# Fitting a nanobody to the aromatic loop of a CHAP domain

The surface covered by this nanobody centred on a loop of tryptophan, tyrosines and glycines in a CHAP domain-containing protein from Candidatus Minimicrobia vallesae. Neighbouring helices and strands added hydrophobic side chains and hydrogen-bonding groups around the loop.

Target sequence: MLFGISTTTSASRSWLTASVGNRYAAGNCTWYAYERRLQLGRPIGSFWGNANTWATSARAAGFVVNNTPAPGAIFQTVWGGYGYGHVGIVERVDGGVVYVCDMNYAGYGIISSRIVPLAEAVLYNFIH

Starting nanobody: QVQLQESGGGLVQAGGSLRLSCAASGTTVSENTSGWYRQAPGKEREFVATINFRGSTNYADSVKGRFTISRDNAKNTVYLQMNSLKPEDTAVYYCAVELRDGLFKLYWGQGTQVTVSS

All structures and effects described here are computed predictions, with no experimental test behind them. Residues are numbered sequentially along each chain, not by an antibody scheme.

In the starting model, target W79 was surrounded by binder T33, Y37, T50, A96, E98 and L106. The binder's CDR2 lay along target Y82, G83 and Y84, while its framework reached target V78, V122 and L123. Each mutant was made from the best design so far and compared with it.

## CDR2 and CDR3 around the target loop

Predicted affinity fell with the binder replacement N52E. This CDR2 asparagine had rested against target G83, and the glutamate mutant had no reliably modelled binding mode. A longer, charged side chain may be hard to accommodate so close to the target backbone.

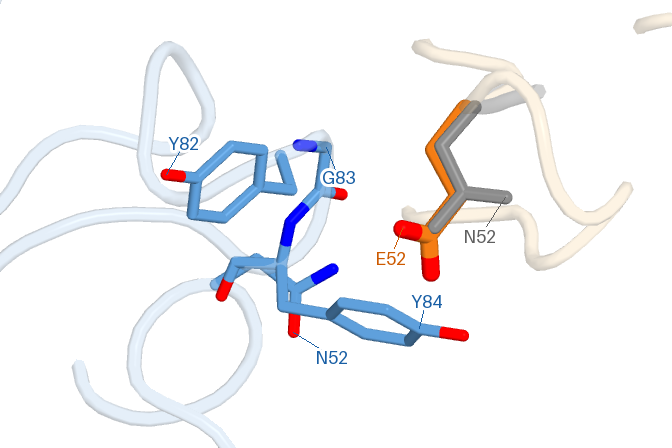
N52E laid onto the earlier design's pose, with the old side chain gray, the new one orange, and target N52, Y82, G83 and Y84 blue. Each close-up shows one of several predicted models, with close polar atoms joined by dashes; only those that persist from model to model count as bonds in the text.

L106Q, in CDR3, was expected to hurt. Leucine had formed part of the wall around target W79, and with glutamine the complex could not be placed with confidence. A polar amide is plausibly a poorer partner for the indole ring than a branched hydrocarbon.

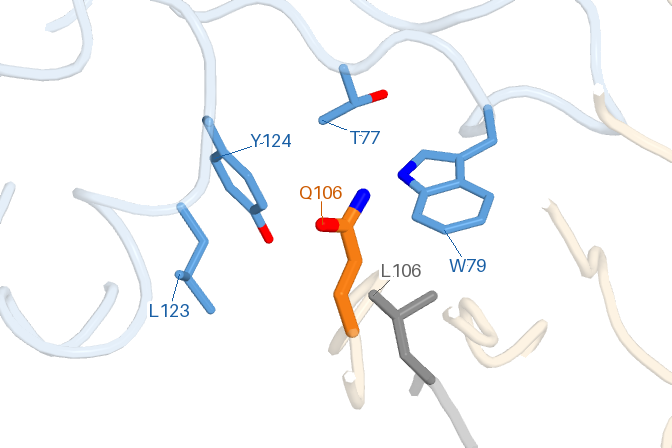
L106Q with target T77, W79, L123 and Y124.

With F53L in CDR2, predicted affinity decreased. The phenylalanine had leaned on target Y82, whereas the leucine mutant gave no dependable structure of the complex. Since both residues are hydrophobic, the size or flat face of the ring may have mattered.

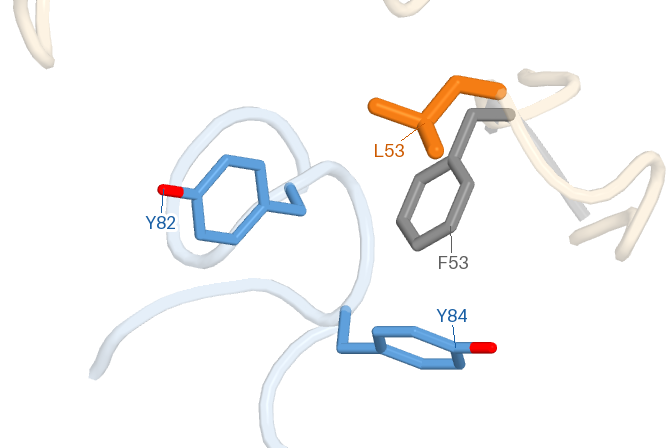
F53L beside target Y82 and Y84.

N52D lowered predicted affinity. Aspartate has almost the shape of the asparagine that lay against target G83, yet the docking became uncertain. Length alone therefore seemed insufficient to explain the glutamate result. Both acids add a charge and remove the amide's hydrogen-bond donor.

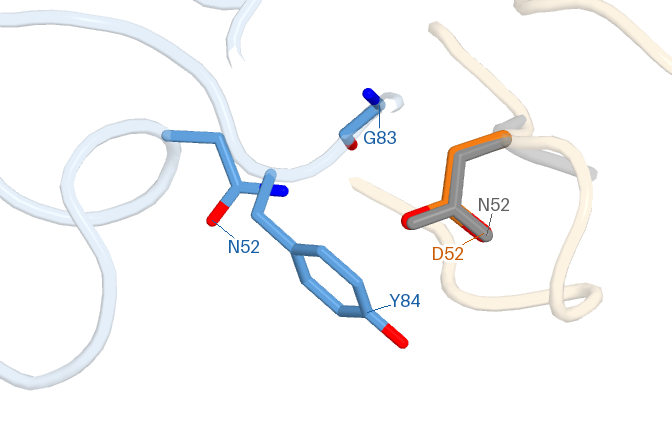
N52D laid onto the earlier design's pose, with target N52, G83 and Y84.

## The outer edge of CDR3

The replacement R100Y was expected to hurt, so the starting design stayed in place. The arginine had no consistent target partner at this stage, and the tyrosine mutant yielded no trustworthy pose. The contacts did not explain the loss.

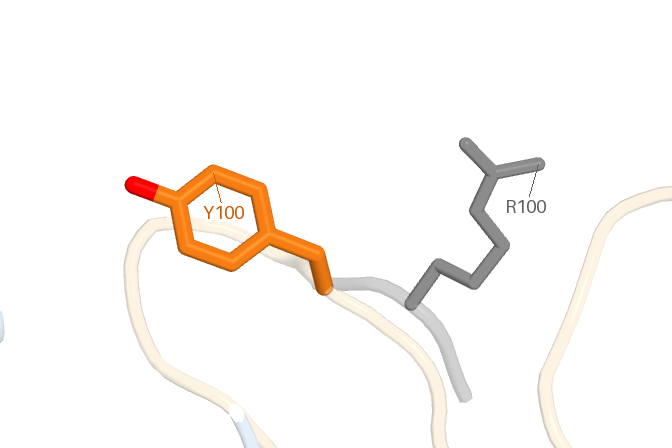
R100Y, with no target residue near enough to be drawn.

Predicted affinity rose with L103K, which was carried forward. Leucine had only grazed target Y105, and lysine made no lasting contact, although binder N58 gained packing against target V78. Lysine may suit a largely exposed position better than leucine, but no direct interaction accounted for the gain.

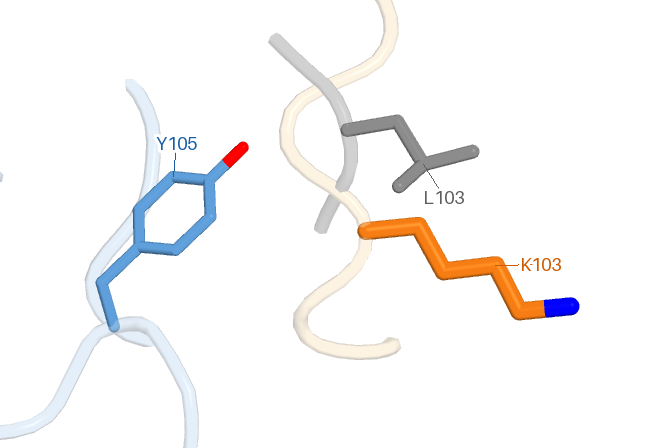
L103K near target Y105.

## CDR2 against target G83 and Y84

On the L103K background, N52T decreased predicted affinity. In the best design so far, binder N52 formed a hydrogen bond to the backbone of target G83, while the threonine mutant could not be confidently positioned. Its shorter, branched side chain probably could not present a donor in the same place.

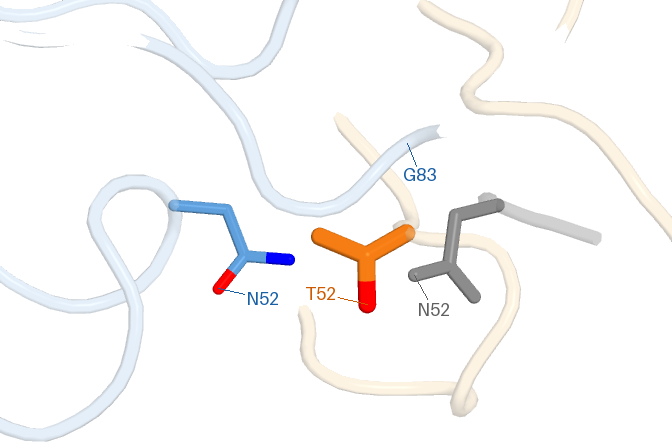
Binder N52T with target N52 and G83.

R54E was expected to help, and L103K+R54E became the best design so far. Arginine had hydrogen-bonded to target Y84. Glutamate also did so, and packed against that tyrosine as well. A tyrosine hydroxyl can donate or accept a hydrogen bond, so either charge can partner it, and the added packing may have made the difference.

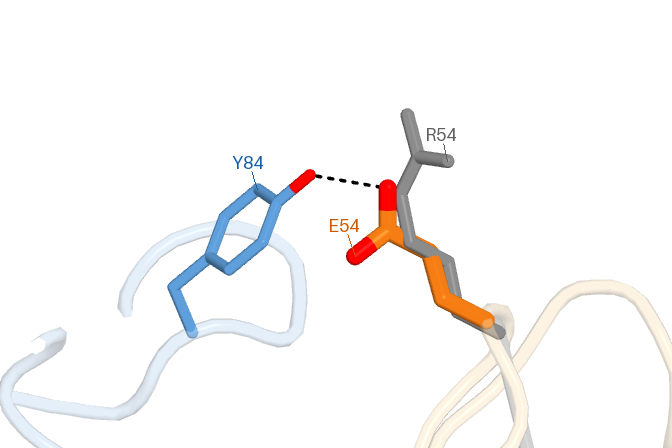
R54E next to target Y84.

Predicted affinity fell sharply with N52S. The hydrogen bond to the target G83 backbone disappeared, leaving serine only brushing target G83 and target N52. Elsewhere, binder N58 lost its packing on target V78, while binder W108 gained contact with target L123. Taken with glutamate, aspartate and threonine, this suggested that the position needed both the reach and the neutral, donating amide of asparagine.

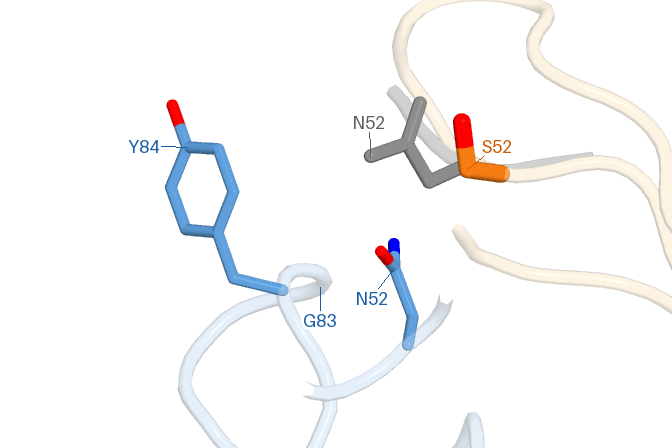
Binder N52S with target N52, G83 and Y84.

## The turn of CDR3

D101G increased predicted affinity and was kept, giving L103K+R54E+D101G. Aspartate and glycine alike made only glancing contact with target Y82, and the gains appeared further along the loop. Binder K103 now lay against target Y105, and binder F104 added contacts with target T77 and W79. Glycine permits backbone angles that other residues disfavour, which may have let CDR3 settle closer, though removing the charge could also have contributed.

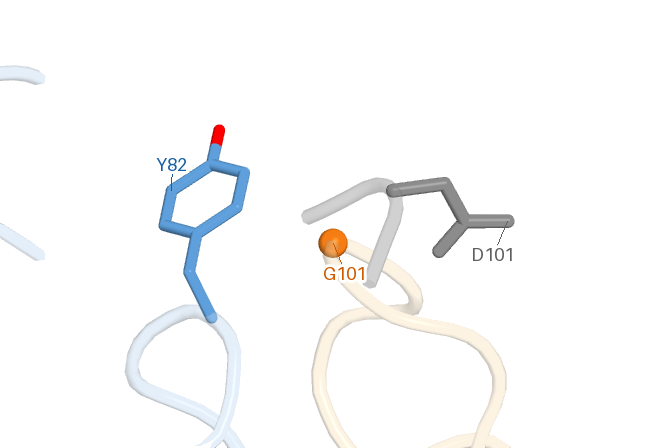
D101G near target Y82.

## The cradle for target V78 and W79

In CDR1, T33N was expected to hurt. Both threonine and asparagine packed against target W79. Nearby, binder N52 gained packing on target G83, and binder F53 shifted from that glycine to target Y82. These changes gave no clear explanation, although threonine's methyl group may suit the indole better than an amide does.

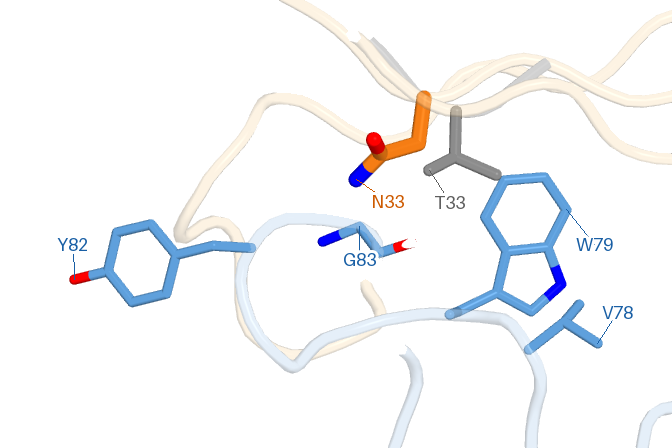
T33N with target V78, W79, Y82 and G83.

With T50S in CDR2, predicted affinity rose, and the replacement joined the best design so far. Threonine had touched both target V78 and W79. Serine kept only V78, and binder framework residue F47 gained packing on that same valine. Removing a methyl group may have eased crowding and allowed the neighbours to fit better.

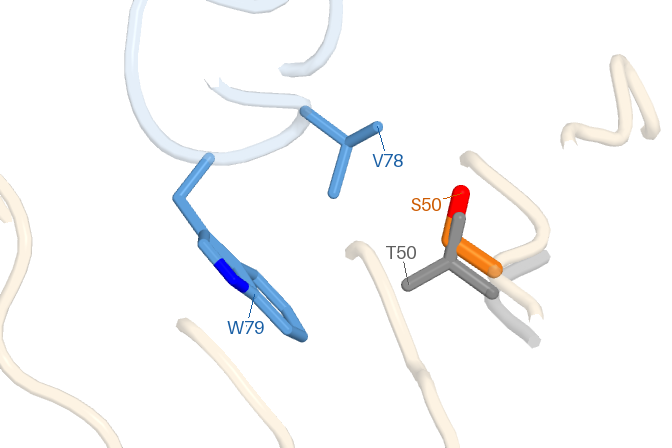
T50S beside target V78 and W79.

Predicted affinity decreased with T33Q. Glutamine retained threonine's contact with target W79 and even added a hydrogen bond to the backbone of target V78. A new hydrogen bond need not repay the cost of ordering a flexible side chain and stripping away its water. Both amides fared worse here, suggesting a preference for compact threonine.

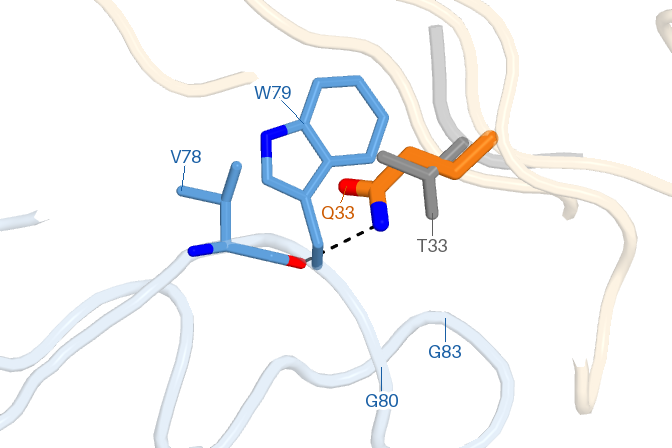
T33Q with target V78, W79, G80 and G83.

S50Y brought a large fall in predicted affinity. Tyrosine kept serine's contact with target V78, and it both packed against and hydrogen-bonded to target N52. However, binder N58 lost its hydrogen bond to the target N52 backbone and its packing on target V78, and binder D61 lost its packing on target R59. The bulky ring seemed to win contacts at its neighbours' expense.

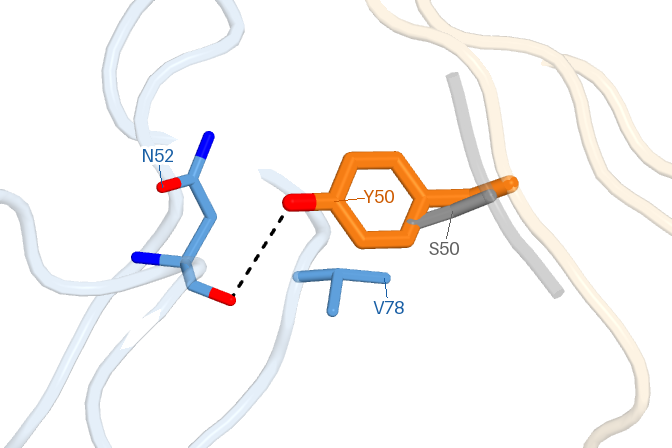
S50Y with target N52 and V78.

S50F was expected to hurt badly. Where serine had fitted against target V78, phenylalanine left the complex without a credible pose. Aromatic rings did poorly with or without a hydroxyl, which pointed to bulk as the problem and agreed with serine's advantage over threonine.

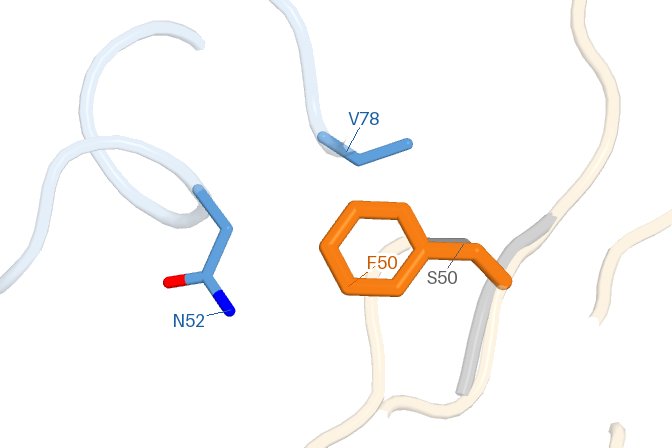
S50F laid onto the earlier design's pose, with target N52 and V78.

## The interface as a whole

The best design overall was T50S+R54E+D101G+L103K, with a confidently modelled interface and a predicted affinity far above that of the starting nanobody.

Final sequence: QVQLQESGGGLVQAGGSLRLSCAASGTTVSENTSGWYRQAPGKEREFVASINFEGSTNYADSVKGRFTISRDNAKNTVYLQMNSLKPEDTAVYYCAVELRGGKFKLYWGQGTQVTVSS

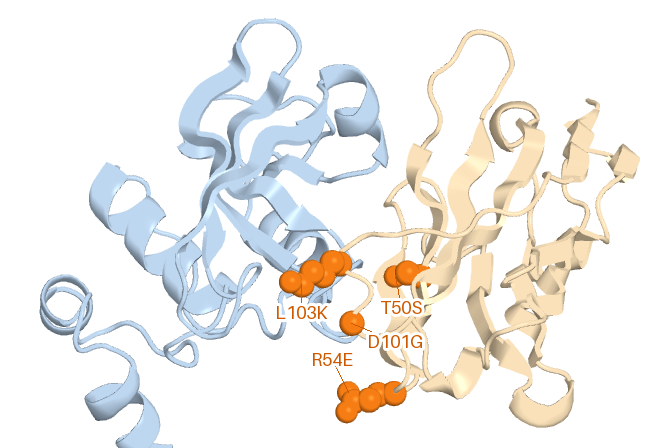
The whole final complex, with the target pale blue, the binder pale orange and the side chains that differ from the start as orange spheres.

The predictions favoured a binder that enclosed target W79. Binder T33, Y37, A96, E98, F104 and L106 did this in the final model, with Y37 also supplying a hydrogen bond. F104 extended across target F75, T77, G80, H86, Y105 and R114. From the framework, F47 met target V78, E44 met target V122, Y37 and W108 met target L123, and D61 formed a salt bridge with target R59. Of these binder positions only 33 and 106 were varied, and they preferred threonine and leucine to the amides tried.

In CDR2, the models favoured a small serine at 50 beside target V78, asparagine at 52 to bond with the target G83 backbone, an aromatic ring at 53 and glutamate at 54 against target Y84. In CDR3, they favoured glycine at 101 and lysine at 103, with arginine retained at 100. By the final model, binder R100 and K103 each had packing and a hydrogen bond to the target backbone, at Y82 and Y105 respectively.

Above all, the predictions argued against placing an aromatic ring at binder position 50 and against exchanging binder N52 for an acid or a short hydroxyl side chain.